# Side-chain substitutions in a minibinder against YbeY

The target is the endoribonuclease YbeY from Spiroplasma: MQNLSFSNSTSLDLLEFQFLYEEIYAAAINTLSIKKPVLLSVNFIDKDEALNLNSYFRSKNYVPDVLSFPAELSDFSSILSEDEISEIGDIFICYDEALNKSKRYQHSIREEMAFLFVHGFLHLLGYDHEKSSLDEKVMFELQDSILLKIGISYNIVFDELDYLRG

The starting design is an 87-residue minibinder: GKKKSSSKDEKKEELQKLKNFATVLAVLLKSLPQKIPFLFRLLEENPKDDKKSKQLIELILKHKEKFKAIVKEFKKVQKEIKEIEKQ

The two are predicted to dock like this:
Amino acid sequence: MQNLSFSNSTSLDLLEFQFLYEEIYAAAINTLSIKKPVLLSVNFIDKDEALNLNSYFRSKNYVPDVLSFPAELSDFSSILSEDEISEIGDIFICYDEALNKSKRYQHSIREEMAFLFVHGFLHLLGYDHEKSSLDEKVMFELQDSILLKIGISYNIVFDELDYLRG
Amino acid sequence: GKKKSSSKDEKKEELQKLKNFATVLAVLLKSLPQKIPFLFRLLEENPKDDKKSKQLIELILKHKEKFKAIVKEFKKVQKEIKEIEKQ
Repeated sequence: MQNLSFSNSTSLDLLEFQFLYEEIYAAAINTLSIKKPVLLSVNFIDKDEALNLNSYFRSKNYVPDVLSFPAELSDFSSILSEDEISEIGDIFICYDEALNKSKRYQHSIREEMAFLFVHGFLHLLGYDHEKSSLDEKVMFELQDSILLKIGISYNIVFDELDYLRG
Repeated sequence: GKKKSSSKDEKKEELQKLKNFATVLAVLLKSLPQKIPFLFRLLEENPKDDKKSKQLIELILKHKEKFKAIVKEFKKVQKEIKEIEKQ
């Protein structure tokens, strides 16, 4: 069953990552014990679109690799209920910036794209590594656990933490 | 302290802000239409669950109204850009 809505405004063929993201979604649902349908969108965008979204919504003037926009009321307790469908929000991913990041921090593009999705997904669920170092540890441990279920080991390098925290 | 711009600089800044906003609206116009057929597909997969069907129908209607509102705003912003560029 497909629970992700995909759009792609780029000229790139990104279908392989749609299949990857469905695998990660299933692993995340299992890891977090989420019982109801959790719906979200994943939108592939180019650098210009990413910059404009970041500028407009975040007041930041750089090209991001991922932006996540939570739905207004994502209540974690309601996500655990089997009786309610929940839209948790929208994820926008810039492949070109993900490729730049993968080269900079020595990850494969597959590892990088997987990390961006799981990271954005946890943000939509209300995990926020910027609140405290404990929240950061919890979020990164969940990311690792989810990715490992699909055979991906993502090693965050030291200077990459500054980028992610930024 | 932000410096005060001249009248010509204020027009350029306003135009750039409108163009940036038009781009944001265009991104949303590309992403939102994909949600509606996705939700209809989910509705077809759950024909015997009346509660889920009602929720899915409500989501479809919500996104149709959101799409209409974004189309209206996009047209308004494009008109505004044309008026400023005409000056």

The site spans the target's N-terminal strand, neighboring strands bearing N43, D90 and F92, a helix running through E49 to F57, and an acidic loop from D83 to E87. The binder's first helix lies across the strands and target helix, while its second meets the loop.

All structures and effects described here are computed, and none has been confirmed by experiment. Each trial alters the best design so far, called the incumbent, and is compared with it.

## Trial 1: K35L

Binder K35, in the first helix, forms a salt bridge with target D90. The predicted affinity conferred by K35L trails that of the incumbent by a wide margin, and no reliable complex emerges. Leucine cannot pair with a carboxylate, so losing the charge partner of D90 is the likely cause.

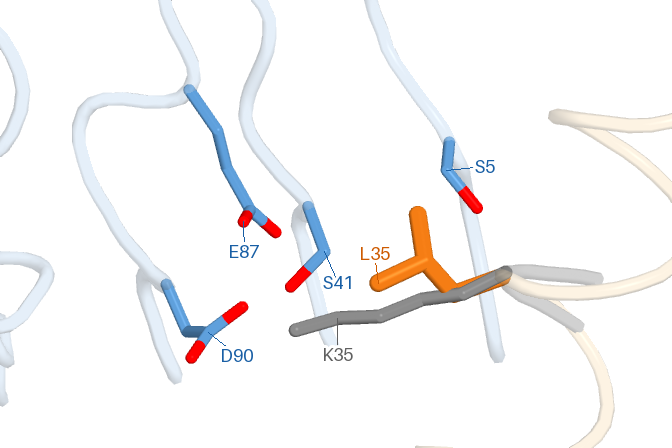
K35L is shown near target S5, S41, E87 and D90, with the old side chain gray, the new one orange and target residues blue. In every panel, a dashed line is a polar contact in that particular model; some don't hold up in repeat predictions, and the text doesn't count them.

## Trial 2: V27F, S31G and H63F

In the binder's first helix, V27 rests against target E49, L53 and F92, and S31 against target N43. In the second, H63 hydrogen-bonds to target E87. This variant is predicted to be a much weaker binder than the incumbent, and its placement is uncertain. Added bulk, a helix-loosening glycine or a lost hydrogen bond could each contribute.

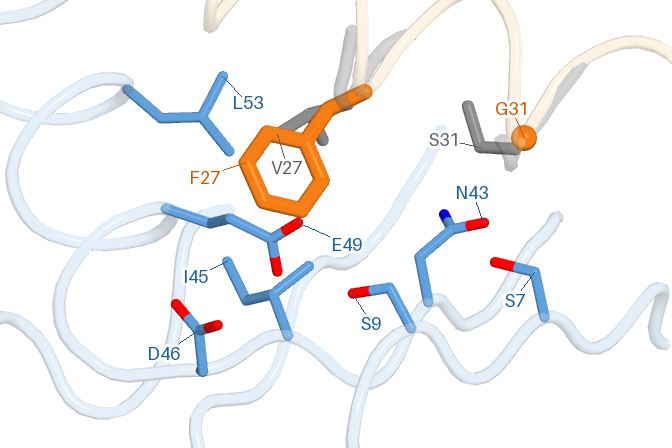
V27F and S31G are overlaid on the earlier pose, near target N43, E49 and L53.

## Trial 3: V27F

Here binder V27, beside target E49, L53 and F92, changes alone. Modelled binding after V27F is far weaker, again without a dependable pose. This substitution could therefore account for the previous result by itself. An aromatic ring is probably too large for the space valine fills.

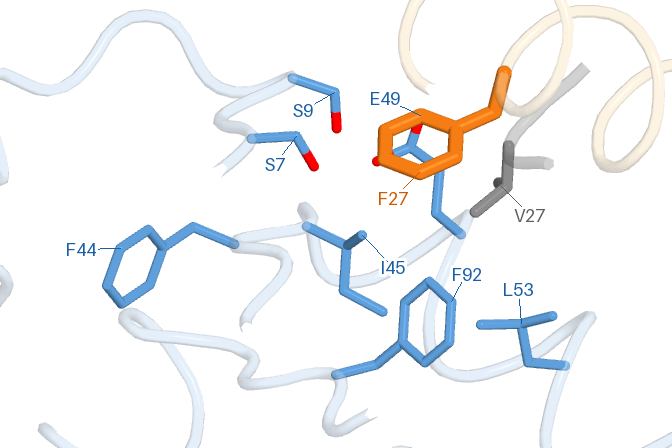
V27F is superimposed on the earlier pose, among target I45, E49, L53 and F92.

## Trial 4: K30L, L39N and K51R

Binder K30 touches target S9 and pairs with target E49. Binder L39 only grazes target L39 and E87, and K51, in the second helix, contacts target D83. The computed affinity of this variant falls far below the incumbent's, with no credible binding arrangement. Leucine forfeits a salt bridge and asparagine suits a helix poorly, but the effects cannot be separated.

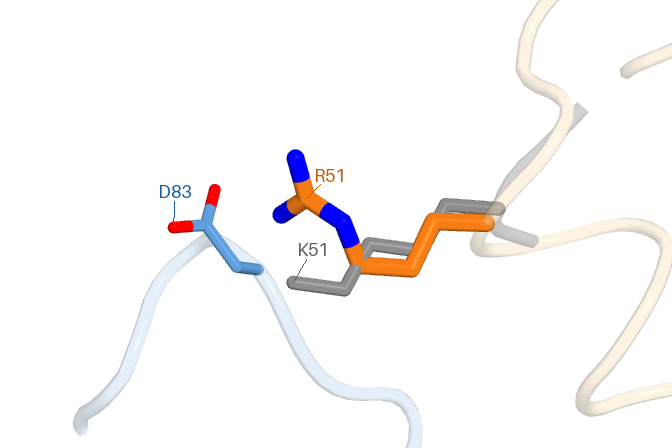
K51R is shown beside target D83.

## Trial 5: F21L, V24M and L56K

Binder F21 lies against target Y56, and V24 nestles among target N52, L53, Y56 and F57. Binder L56 meets target I85. The variant is expected to be a much weaker binder than the incumbent, and its position on the target is unresolved. Methionine may crowd the valine site, or lysine may spoil a hydrophobic contact.

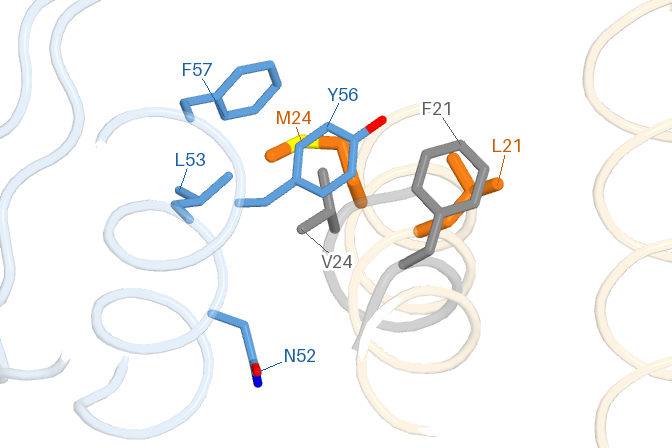
V24M and F21L are overlaid on the earlier pose, facing target N52, L53, Y56 and F57.

## Trial 6: T23K, V27N and K35H

Binder T23 touches target N52, V27 sits by target L53 and F92, and K35 pairs with target D90. Predicted binding after these substitutions is far weaker, and no trustworthy pose results. Asparagine brings polarity to a partly hydrophobic patch, while histidine is shorter than lysine and mostly uncharged. Either could be responsible, as could T23K. The starting design remains the incumbent.

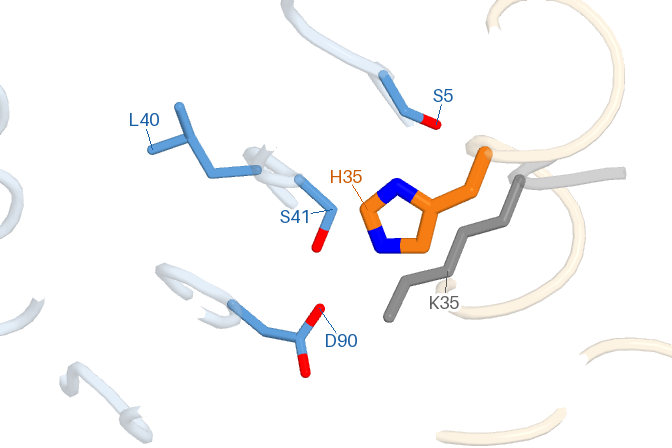
K35H is superimposed on the earlier pose, near target S5, L40, S41 and D90.

## Trial 7: F38M

Binder F38 covers target Q2 through S5, along with target L39. The predicted affinity conferred by F38M exceeds that of the incumbent, and the substitution is carried forward.

Methionine keeps these contacts except Q2, whose backbone now accepts a hydrogen bond from binder R41. Binder N20 also reaches target N52, and S31 reaches target F92. A slimmer, flexible side chain may let the whole helix settle more closely.

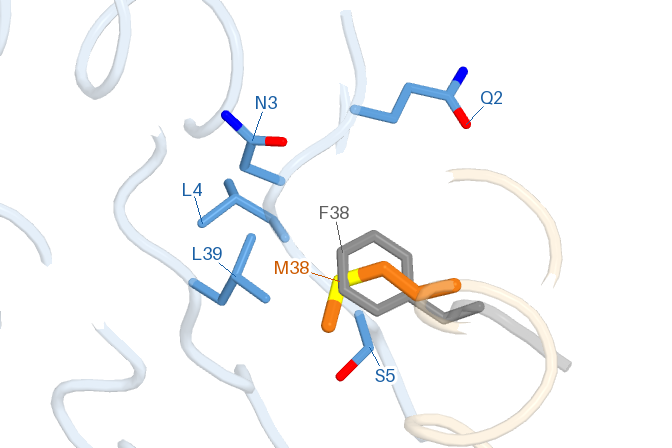
F38M is shown against target Q2, N3, L4, S5 and L39.

## Trial 8: T23I

In the incumbent, binder T23 touches target E49 and N52. The T23I variant is predicted to bind about as well, and is not adopted. Isoleucine keeps the same partners, suggesting that threonine's hydroxyl adds little here.

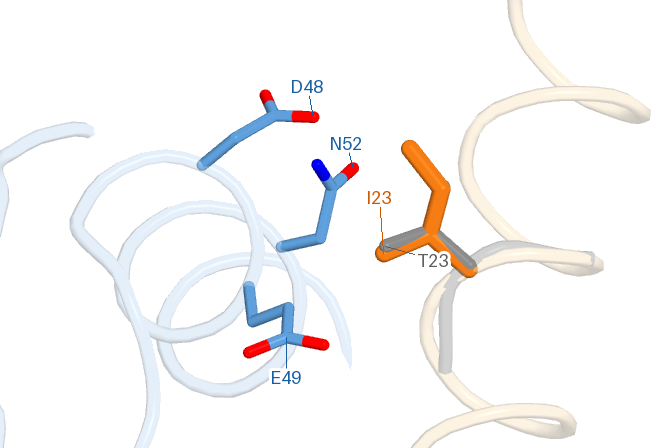
T23I is shown beside target D48, E49 and N52.

## Trial 9: R41G

Binder R41 leans on target Q2 and hydrogen-bonds to its backbone. Computed binding after R41G is essentially the same, so the incumbent stays. Glycine scarcely reaches Q2, although binder M38 now contacts it. The hydrogen bond seems dispensable, perhaps because it lies at the exposed edge of the site.

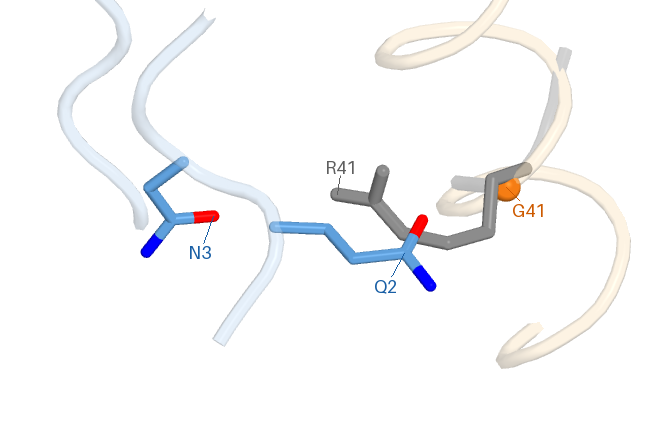
R41G is shown near target Q2 and N3.

## Trial 10: Q34S

Binder Q34 lies along target F6 and S7. The modelled affinity conferred by Q34S roughly equals that of the incumbent, which is retained. Serine hydrogen-bonds to target S5, binder S31 does so to target N43, and binder K35 pairs with target E87. These polar gains may simply offset the lost packing.

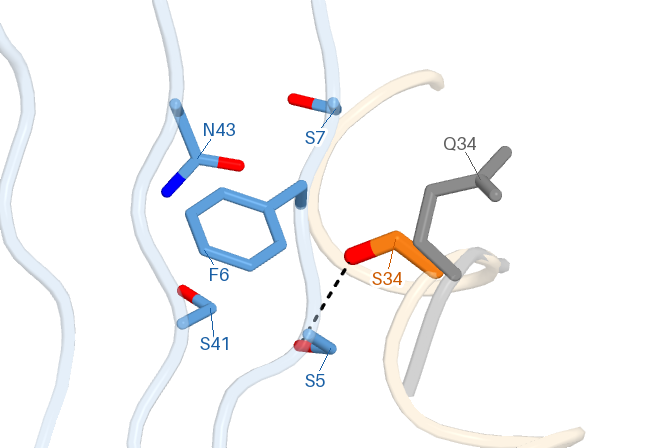
Q34S is shown with target S5, F6, S7, S41 and N43.

## Trial 11: L59V

Binder L59, in the second helix, now just brushes target E87. The L59V variant is expected to differ little from the incumbent in binding, and is set aside. Valine rests against E87, while binder Q55 trades packing on target I85 for E84. The contacts appear to shift without a net gain.

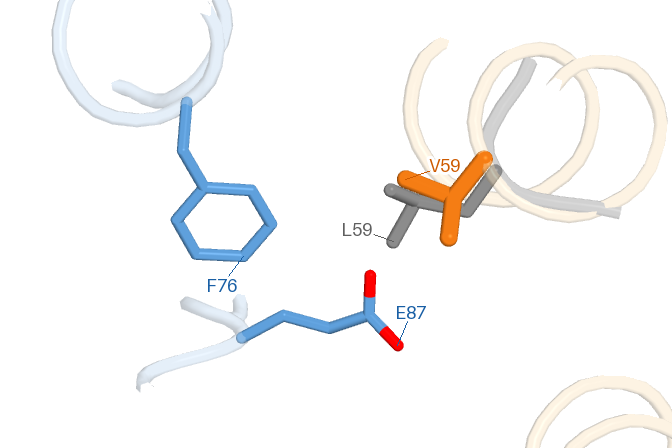
L59V is shown near target F76 and E87.

## Trial 12: T23I, K30N and H63K

Binder T23 contacts target E49 and N52, K30 touches target S9, and H63 hydrogen-bonds to target E87. Predicted binding after these substitutions is about the same, and none is kept. Isoleucine preserves its contacts, asparagine only skims target S7 to S9, and binder K63 and K35 both form salt bridges with E87. Gains and losses may cancel, or all may be small.

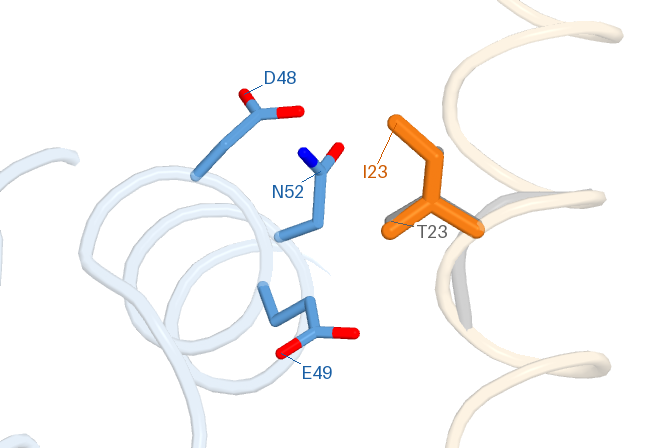
T23I is shown alongside target D48, E49 and N52.

## Trial 13: Q34E, L39F and K52I

Binder Q34 lies on target F6 and S7, binder L39 grazes target L39, and binder K52 contacts target E84 and I85. The computed affinity of this variant exceeds the incumbent's, and all three substitutions are carried forward.

Binder E34 and I52 keep their partners, while F39 packs more fully on target L39. Binder K35 gains a salt bridge with target E87, and R41 loses its hydrogen bond. Better hydrophobic coverage of target L39 and I85 is plausible, though no single substitution can be credited.

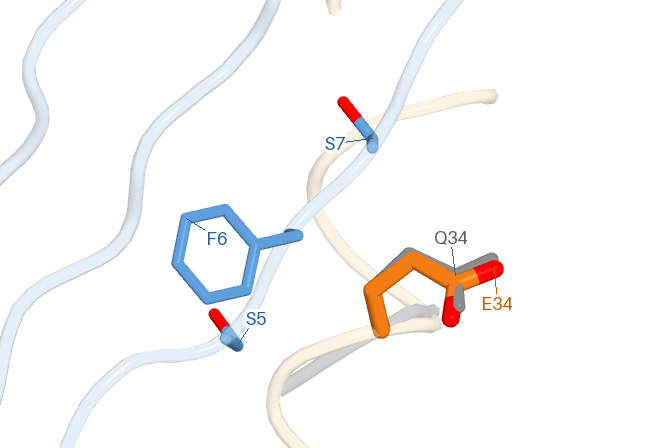
Q34E is shown along target S5, F6 and S7.

## Trial 14: F21K, P37K and P47K

Binder F21 rests on target Y56. Binder P37, in the first helix, and P47, in a loop, make no lasting target contact. This variant is predicted to be a stronger binder than the incumbent and replaces it.

Binder K21 still lies on Y56, and neither of the other new lysines settles on the target. Binder S31 exchanges its packing for a hydrogen bond to target N43, and K35 and F39 pack against target E87, while K30 loses a salt bridge with target E49. Removing a proline may regularize the helix, and added positive charge may suit this acidic target. The contacts do not decide between these explanations.

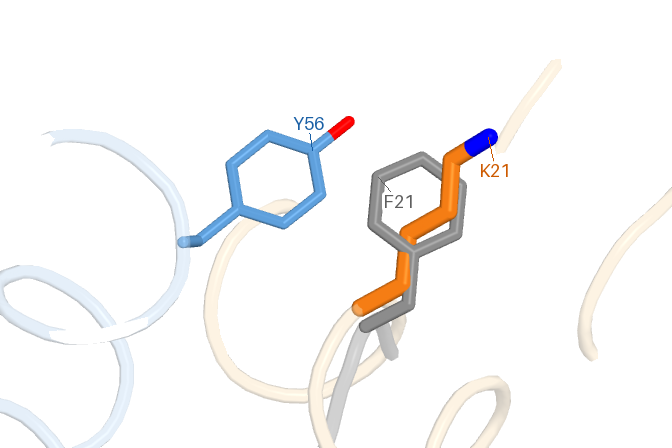
F21K is shown against target Y56.

## Trial 15: L42F, E45F and I52T

Binder L42 contacts target M1 and L39, E45 grazes target M1, and I52 touches target E84 and I85. Modelled binding after these substitutions is about the same, leaving the incumbent in place. Binder F42 spreads over target Q2, N3, P37 and L39, but F45 finds no stable partner and T52 loses I85. Broader coverage at one end may be balanced by the loss at the loop.

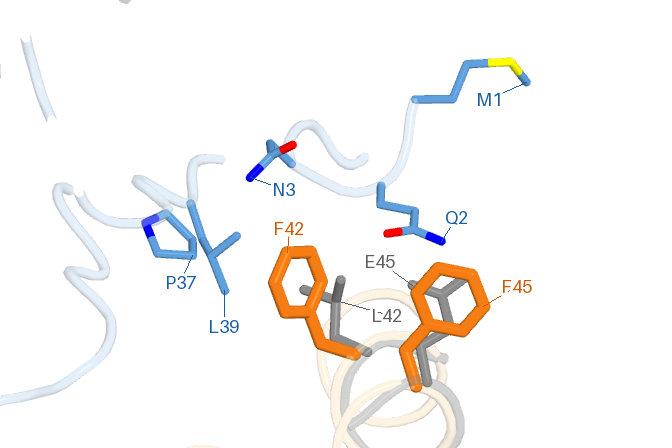
L42F and E45F are shown near target M1, Q2, N3, P37 and L39.

## Trial 16: V27N, F39Y and K51R

Binder V27 sits against target E49 and F92, F39 against target L39 and E87, and K51 forms a salt bridge with target E84. The predicted affinity of this variant trails the incumbent's by a large margin, and it is not kept.

Binder N27 barely reaches its neighbors, and Y39 loses E87. Binder R51 keeps the salt bridge and adds a hydrogen bond to the backbone of target E82. Elsewhere binder N20 and T23 gain hydrogen bonds, while V24, K35 and L59 lose some packing. Poor fit at position 27 is a likely contributor, consistent with the earlier variants there, but it is not isolated.

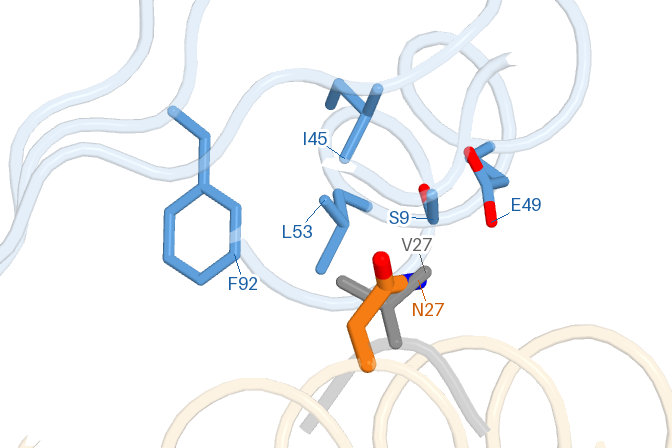
V27N is shown among target S9, I45, E49, L53 and F92.

## The resulting design

The best design overall comes from trial 14: GKKKSSSKDEKKEELQKLKNKATVLAVLLKSLPEKIKMFFRLLEENKKDDKISKQLIELILKHKEKFKAIVKEFKKVQKEIKEIEKQ

It carries F21K, Q34E, P37K, F38M, L39F, P47K and K52I. Its complex is modelled with confidence, and its predicted binding is far stronger than that of the starting design.

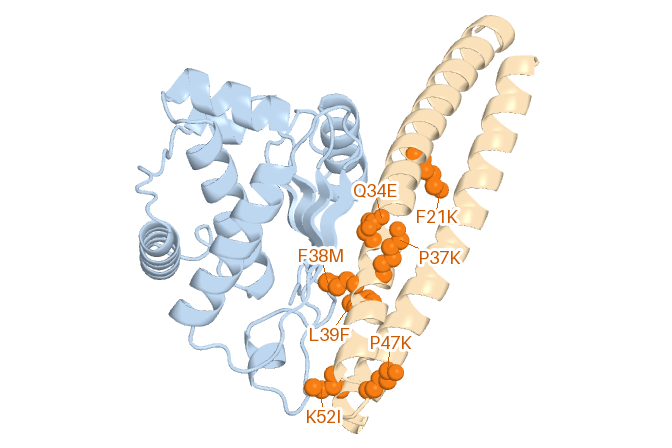
The final complex is shown with the target pale blue, the binder pale orange and side chains that differ from the start as orange spheres.

## What this target wants from a binder

The predictions favor a first helix with compact hydrophobic residues facing the target helix: V24 against target L53, Y56 and F57, and V27 against target E49 and F92. They also favor lysine at binder position 35, where it can pair with target D90 and E87. The evidence is most direct for positions 27 and 35, each of which was changed alone.

Over the target's N-terminal strand, methionine is preferred to phenylalanine at binder position 38. Binder F39 on target L39, I52 on target I85, and lysines in place of the prolines belong to favored combinations, though their individual worth is unknown. Binder positions 23, 34, 41 and 59 tolerate the alternatives tried.

The predictions argue against a bulky residue at binder position 27, probably against a polar one there too, and against removing the positive charge at 35. Extra hydrogen bonds or wider packing at the edges do not by themselves improve expected binding.